The target, an SprT-like domain-containing protein, poses a familiar chemical problem. Its site mixes leucines, phenylalanines and tyrosines with charged and polar side chains, so a binder must cover greasy surface without stranding polar groups away from water.

The target sequence: MVLLTKQNLRKLYACFVRLPPFCNYRMPAPHKVTFKVVNDLDTYGWFVNDPPRIEISRLCEDFEKINETLLHEMIHCMLWYNKHKDFDAHGDKFNKYAEIVCNLYGYDKEEF

The starting design, a 72-residue minibinder: MKLSFEEYIELMDYLVSKFIEKGVSLEEIVRYAKKLIQSSFESDEISEEVVEEVKEFLKENGIEFPFSLEKR

Folding the sequences together gives this model.
Amino acid sequence: MVLLTKQNLRKLYACFVRLPPFCNYRMPAPHKVTFKVVNDLDTYGWFVNDPPRIEISRLCEDFEKINETLLHEMIHCMLWYNKHKDFDAHGDKFNKYAEIVCNLYGYDKEEF
Amino acid sequence: MKLSFEEYIELMDYLVSKFIEKGVSLEEIVRYAKKLIQSSFESDEISEEVVEEVKEFLKENGIEFPFSLEKR
Repeated sequence: MVLLTKQNLRKLYACFVRLPPFCNYRMPAPHKVTFKVVNDLDTYGWFVNDPPRIEISRLCEDFEKINETLLHEMIHCMLWYNKHKDFDAHGDKFNKYAEIVCNLYGYDKEEF
Repeated sequence: MKLSFEEYIELMDYLVSKFIEKGVSLEEIVRYAKKLIQSSFESDEISEEVVEEVKEFLKENGIEFPFSLEKR
């Protein structure tokens, strides 16, 4: 059984901020980000700015989907924290970093 | 070896922390982080083969495998 908690999400975030690509950019400290586990039936995850919050849905039923979804939302967080106005869209900047994450960690770019 | 999500996070945190402490190259850190992430993608559990590869990498760098995970 996967134990999805806000505490475990923060610990995983703390790992990922020390890894590429996020280690090369400003990121909010783990204690400055709010993490929520939600029962959303349509969306795996969401990043909300000011104050920064990452939400992960219980639709994420395994390690793969939890990791993938958290990394996805962390790209939005990175873009926001580094003052990119298009942080909440899947535009060219998001896709650039999504490709980097997928190449580094073995995700399918078409499904990321 | 079967790792829970919490134990997987513990191992990831341990690896990143020890690699930074020992000055291991970022390329090596990513190589092993990918193995852990990729293993979890293929099942809900990390294979014993991947764990043994991580143990060998830690040994080569003078790093002890976490005792709490060793006793499983």

All structures here are computed, as is every verdict on whether a mutation helps, hurts or leaves binding alone. Mutations are always in the binder, and each variant is built on and compared with the current lead, initially the starting design.

Problem: What happens with F5Y and E6R in helix 1, plus F41Y in a loop?

Solution: The predicted effect is strongly negative, and no reliable pose emerges. In the lead, F5 sits against target V2, N8, L12, F63 and I66, a mostly nonpolar patch that may suit a hydroxyl poorly. E6 only grazes the target, while F41 meets target E64, G106 and Y107. No single mutation can be blamed.

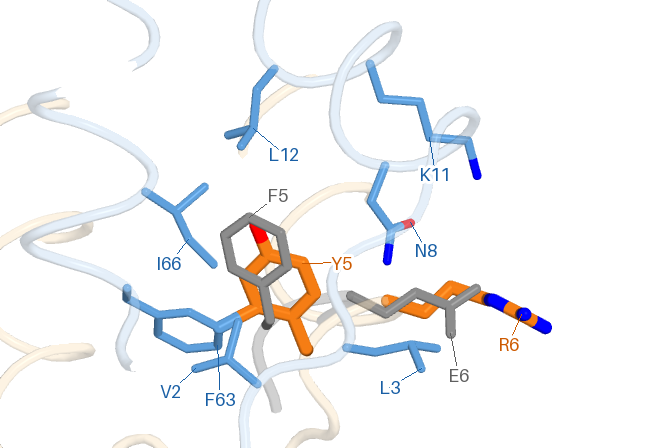
F5Y and E6R near target V2, N8, F63 and I66, with old side chains gray, new ones orange and target residues blue. Dashes in these pictures mark polar contacts in a single prediction; only those that persist from model to model count as bonds in the text.

Problem: How do A33K and K34E fare in helix 2?

Solution: The variant ranks lower, with no dependable placement on the target. K34 had rested on target L104 and Y105, and A33 had just brushed target L19. Glutamate offers less hydrocarbon than lysine, and a new charge beside a leucine may also be costly.

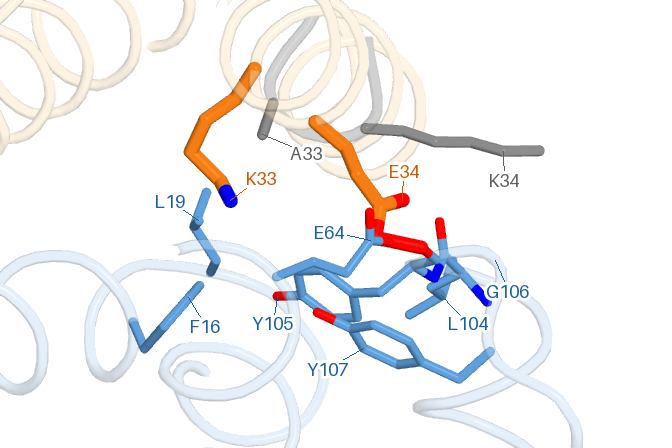
K34E and A33K with target L19, L104 and Y105.

Problem: What about I20L in helix 1, with S40H and F41Y in the loop?

Solution: Predicted binding is essentially unchanged. L20 keeps the contact with target R18, and H40 the one with target F63. Y41 holds target E64 but lets go of G106 and Y107. Gains and losses elsewhere may cancel, and the lead stays.

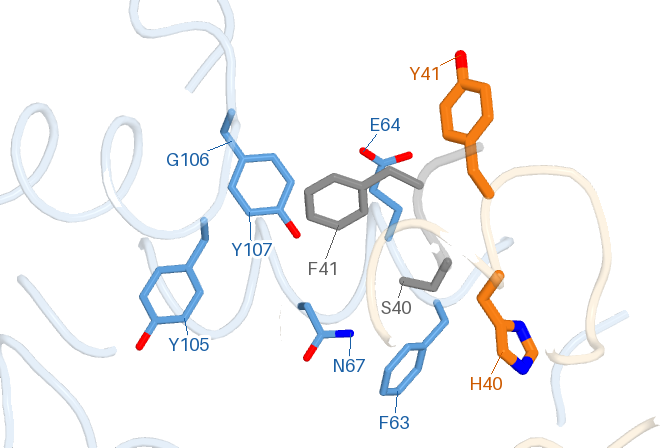
F41Y and S40H with target F63, E64, G106 and Y107.

Problem: What follows from Y8L in helix 1 and Q38M in helix 2?

Solution: The modelled interaction gets stronger, and this variant becomes the lead. Position 8 gives up a hydrogen bond to target N67 and leans on target F63 instead. Where Q38 hardly reached target G106, M38 lies against E64, G106 and Y107. Binder M12 also picks up target L12 and F16. Better nonpolar packing plausibly outweighs the lost bond, though the two mutations share the credit.

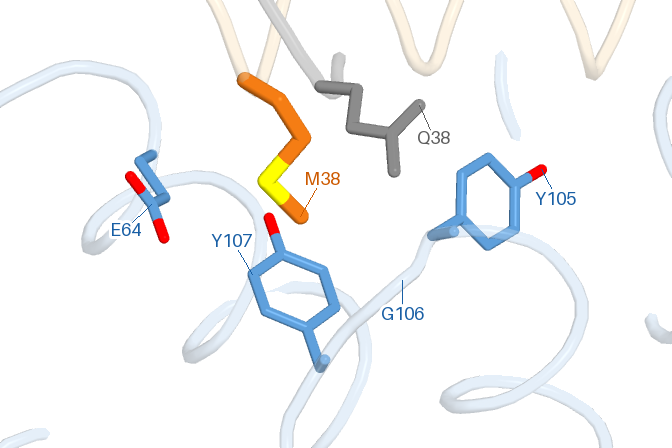
Q38M with target E64, G106 and Y107.

Problem: How does the design respond to F5D and I37S, one in each helix?

Solution: It ranks far lower, and the model cannot settle on a pose. F5 had contacted target V2, D62, F63 and I66, and I37 target F16, E64 and N67. Both replacements strip away hydrophobic bulk, and aspartate would also bring a negative charge near target D62.

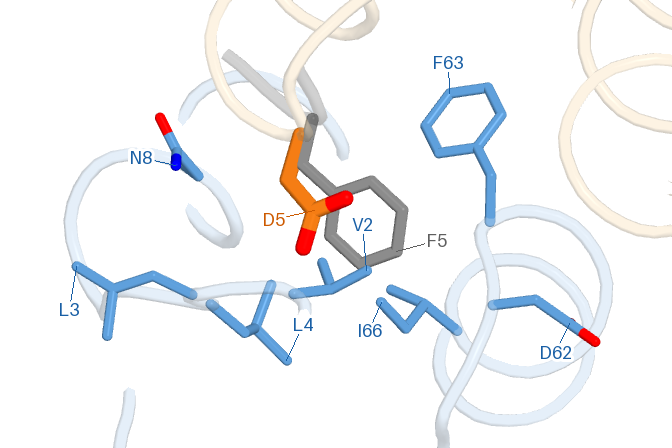
F5D laid onto the earlier design's pose, with target V2, D62, F63 and I66.

Problem: What does D13E, one extra methylene in helix 1, do?

Solution: The predicted effect is neutral, so D13 stays. E13 still touches target C15 and adds K11, but the salt bridge to target R18 disappears, as does binder S17's hydrogen bond to it. New contacts, including a hydrogen bond from binder E6 to target N8, may compensate.

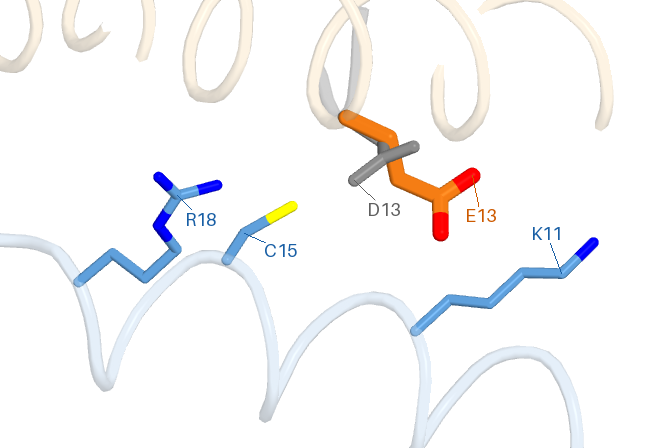
D13E with target K11, C15 and R18.

Problem: And F5W in helix 1, paired with E42R in the loop?

Solution: The ranking hardly moves, and neither mutation is kept. W5 retains target D62, F63 and I66 while trading V2 for E61, suggesting that this patch accepts a larger ring. Position 42 makes no lasting contact with either charge.

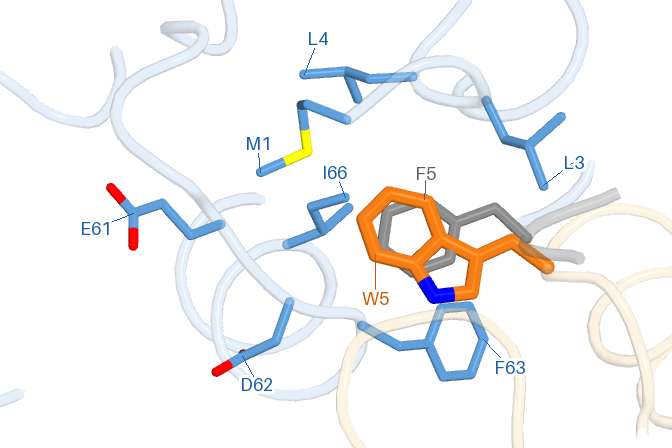
F5W with target E61, D62, F63 and I66.

Problem: What is the effect of L36Q alone, in helix 2?

Solution: It is expected to reduce affinity sharply, and no credible pose remains. L36 only skims target F63, so interface contacts do not explain this. The leucine may support the binder's own core, a job that polar glutamine would do badly.

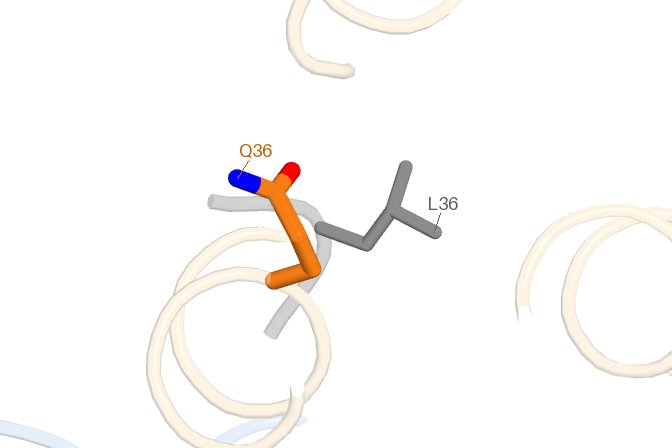
L36Q laid onto the earlier design's pose, with no target residue near enough to draw.

Problem: Where do I9V in helix 1, L36I in helix 2 and E42G in the loop take the design?

Solution: The predicted effect is positive, and all three pass into a new lead. V9 keeps target N8, K11 and L12 but no longer reaches F63. I36 stays hydrophobic and at the fringe. G42 forms a backbone-to-backbone hydrogen bond with target F63, where E42 had no stable contact. Glycine's flexibility may allow that approach, but its contribution is not isolated.

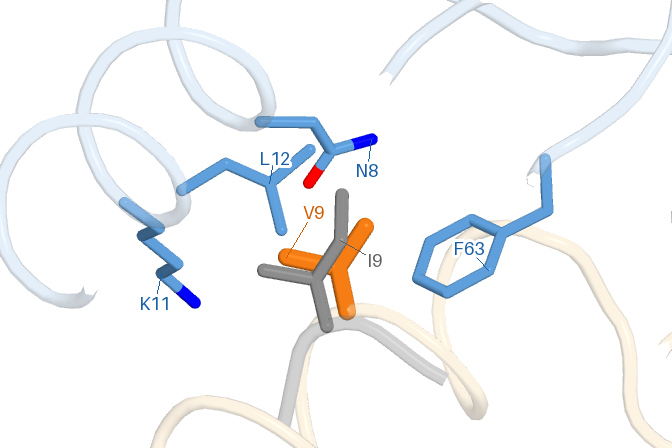
I9V with target N8, K11, L12 and F63.

Problem: What comes of I20E, I37Y and G42H, spread over both helices and the loop?

Solution: The modelled interaction gets much weaker, leaving no trustworthy pose. I37 had nestled among target F16, F63, E64 and N67, where tyrosine may be too bulky. The variant also replaces the nonpolar partner of target R18 and the glycine bonded to target F63, so the cause is uncertain.

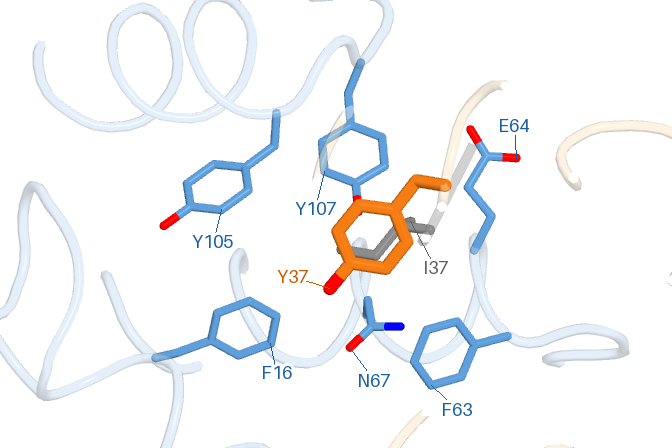
I37Y with target F16, F63, E64 and N67.

Problem: How about V9Y in helix 1, V30Q in helix 2 and G42R in the loop?

Solution: This variant falls far below the lead and cannot be placed with confidence. Tyrosine may crowd the space V9 filled beside target N8, K11 and L12. Glutamine puts an amide where V30 met hydrophobic target L19, P20, L104 and Y105. Arginine was tolerated at 42 earlier, but here it displaces the glycine.

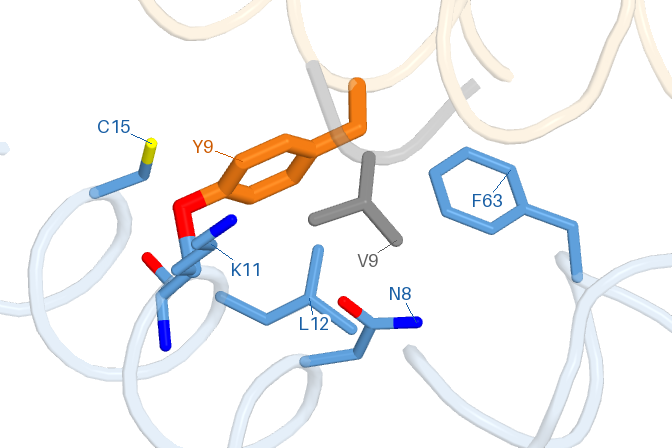
V9Y with target N8, K11 and L12.

Problem: What do F5L in helix 1, L26W in helix 2 and G42N in the loop bring?

Solution: The predicted effect is negative, and the binder docks differently. L5 touches only target K11, abandoning F5's patch of V2, L3, L4, N8, F63 and I66. W26 spreads from target P20 to P21, N24 and L104, and N42 bonds to the backbone of target M1 and L3 instead of F63. These new contacts apparently fail to repay the old ones.

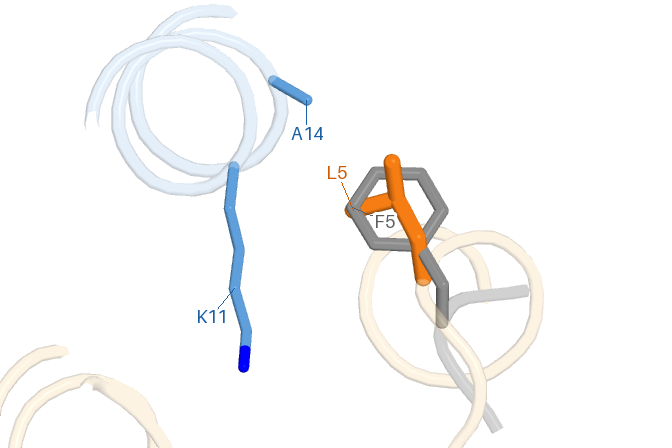
F5L with target K11 and A14, the old binder laid onto the new pose.

Problem: What does I20L, in helix 1, do on its own?

Solution: It is expected to enhance affinity, and it joins the lead. Both isomers lie against target R18, so the contacts leave the gain unexplained. Leucine's greater helix propensity is one possibility. Its earlier neutral showing came with other mutations and a different lead.

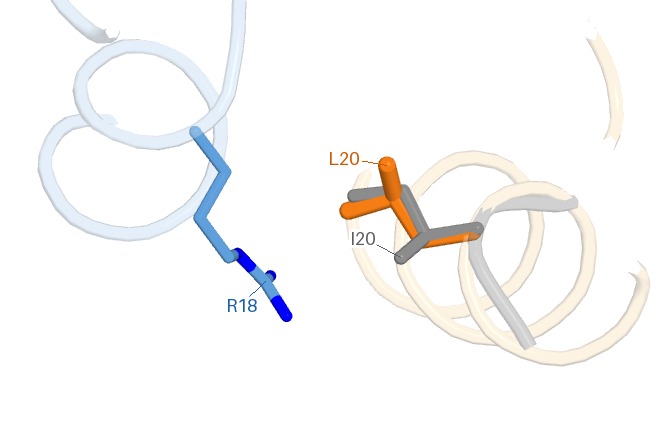
I20L beside target R18.

Problem: How does F5N in helix 1 combine with V30W and K34Q in helix 2?

Solution: Predicted binding drops steeply, with no convincing pose. Asparagine cannot cover F5's nonpolar patch, and tryptophan may overfill the space V30 occupied between target L19, P20, L104 and Y105. K34's contact with target Y105 is also at stake. Any of these could contribute.

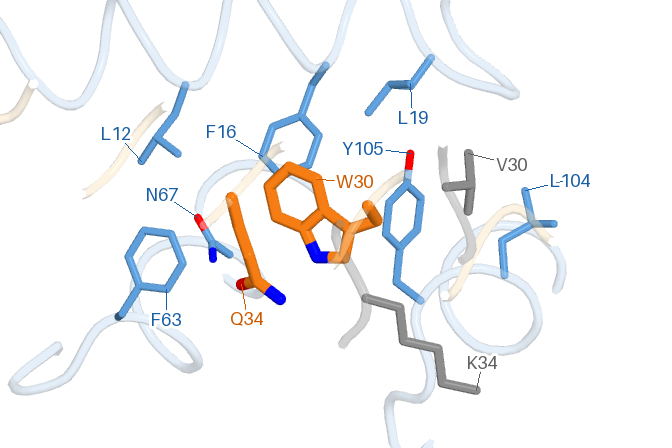
V30W and K34Q with target L19, L104 and Y105.

Problem: What if F5Y and E6R in helix 1 come with M38L in helix 2?

Solution: The variant ranks lower and adopts another pose. Y5 leaves the F5 patch for target K11 and A14, while R6 loses E6's hydrogen bond to target N8. L38 meets target F63 rather than E64, G106 and Y107. F5Y and E6R have now appeared together in two setbacks, which casts suspicion on the pair without separating them.

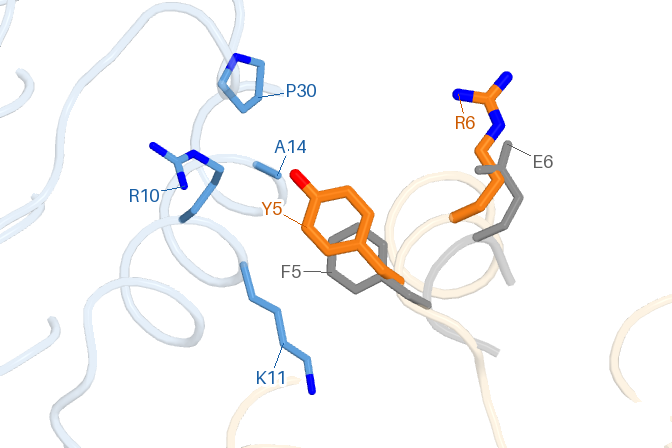
F5Y and E6R with target K11 and A14, the old binder laid onto the new pose.

Problem: What results from L8M in helix 1 and I63L in a loop?

Solution: The modelled interaction strengthens, and both mutations are kept. M8 rests on target F63, as L8 did, and binder position 63 has no persistent target contact before or after. Flexible methionine may fit the ring better, but the contacts do not reveal which mutation helps.

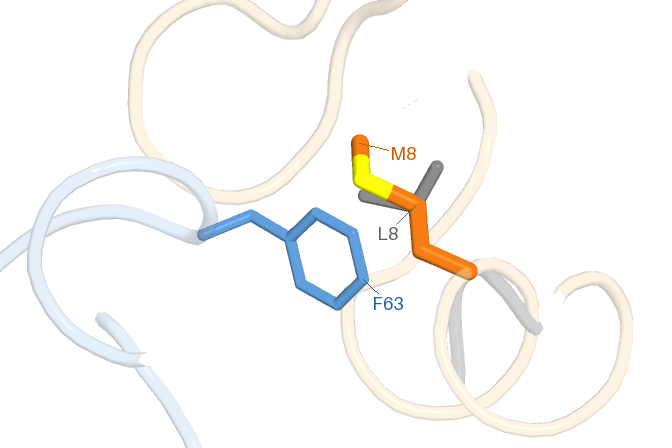
L8M beside target F63.

That variant is the best overall. It carries Y8M, I9V, I20L, L36I, Q38M, E42G and I63L, ranks far above the start, and has a confidently predicted interface.

The final sequence: MKLSFEEMVELMDYLVSKFLEKGVSLEEIVRYAKKIIMSSFGSDEISEEVVEEVKEFLKENGLEFPFSLEKR

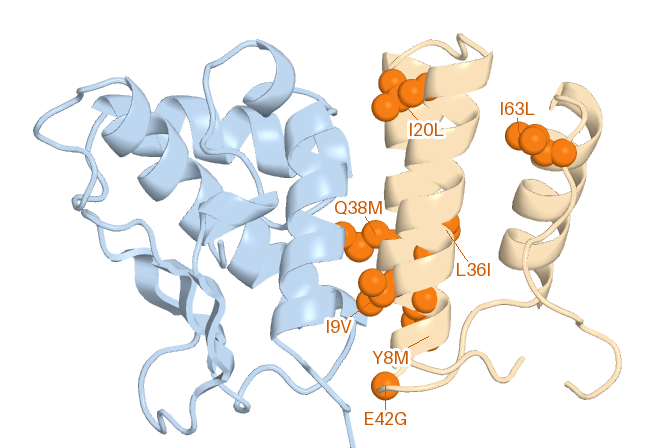
The final complex, with the target pale blue, the binder pale orange and side chains that differ from the start as orange spheres.

For this target, the predictions favor well-fitted hydrophobic side chains along two helices. In helix 1, that means phenylalanine, or possibly tryptophan, at binder position 5 against target F63 and I66, methionines at 8 and 12 around target F63, a compact valine at 9, and leucine at 20 against target R18. In helix 2, they favor V30 against target L19, P20, L104 and Y105, I37 against target F16 and F63, and M38 reaching target Y107.

Polar contacts complete the modelled interface, with binder E6 bonding to target N8, and D13 and S17 to target R18, although the R18 bonds can be traded away. Glycine at 42 accompanies a gain, but its backbone bond is not among the final contacts.

The clearest thing to avoid is glutamine at 36, where leucine and isoleucine both serve. The predictions also disfavor variants with polar or smaller residues at 5, polar or bulky ones at 30 and 37, tyrosine at 9, or a replacement for K34, though each of those warnings rests on mutations made in combination.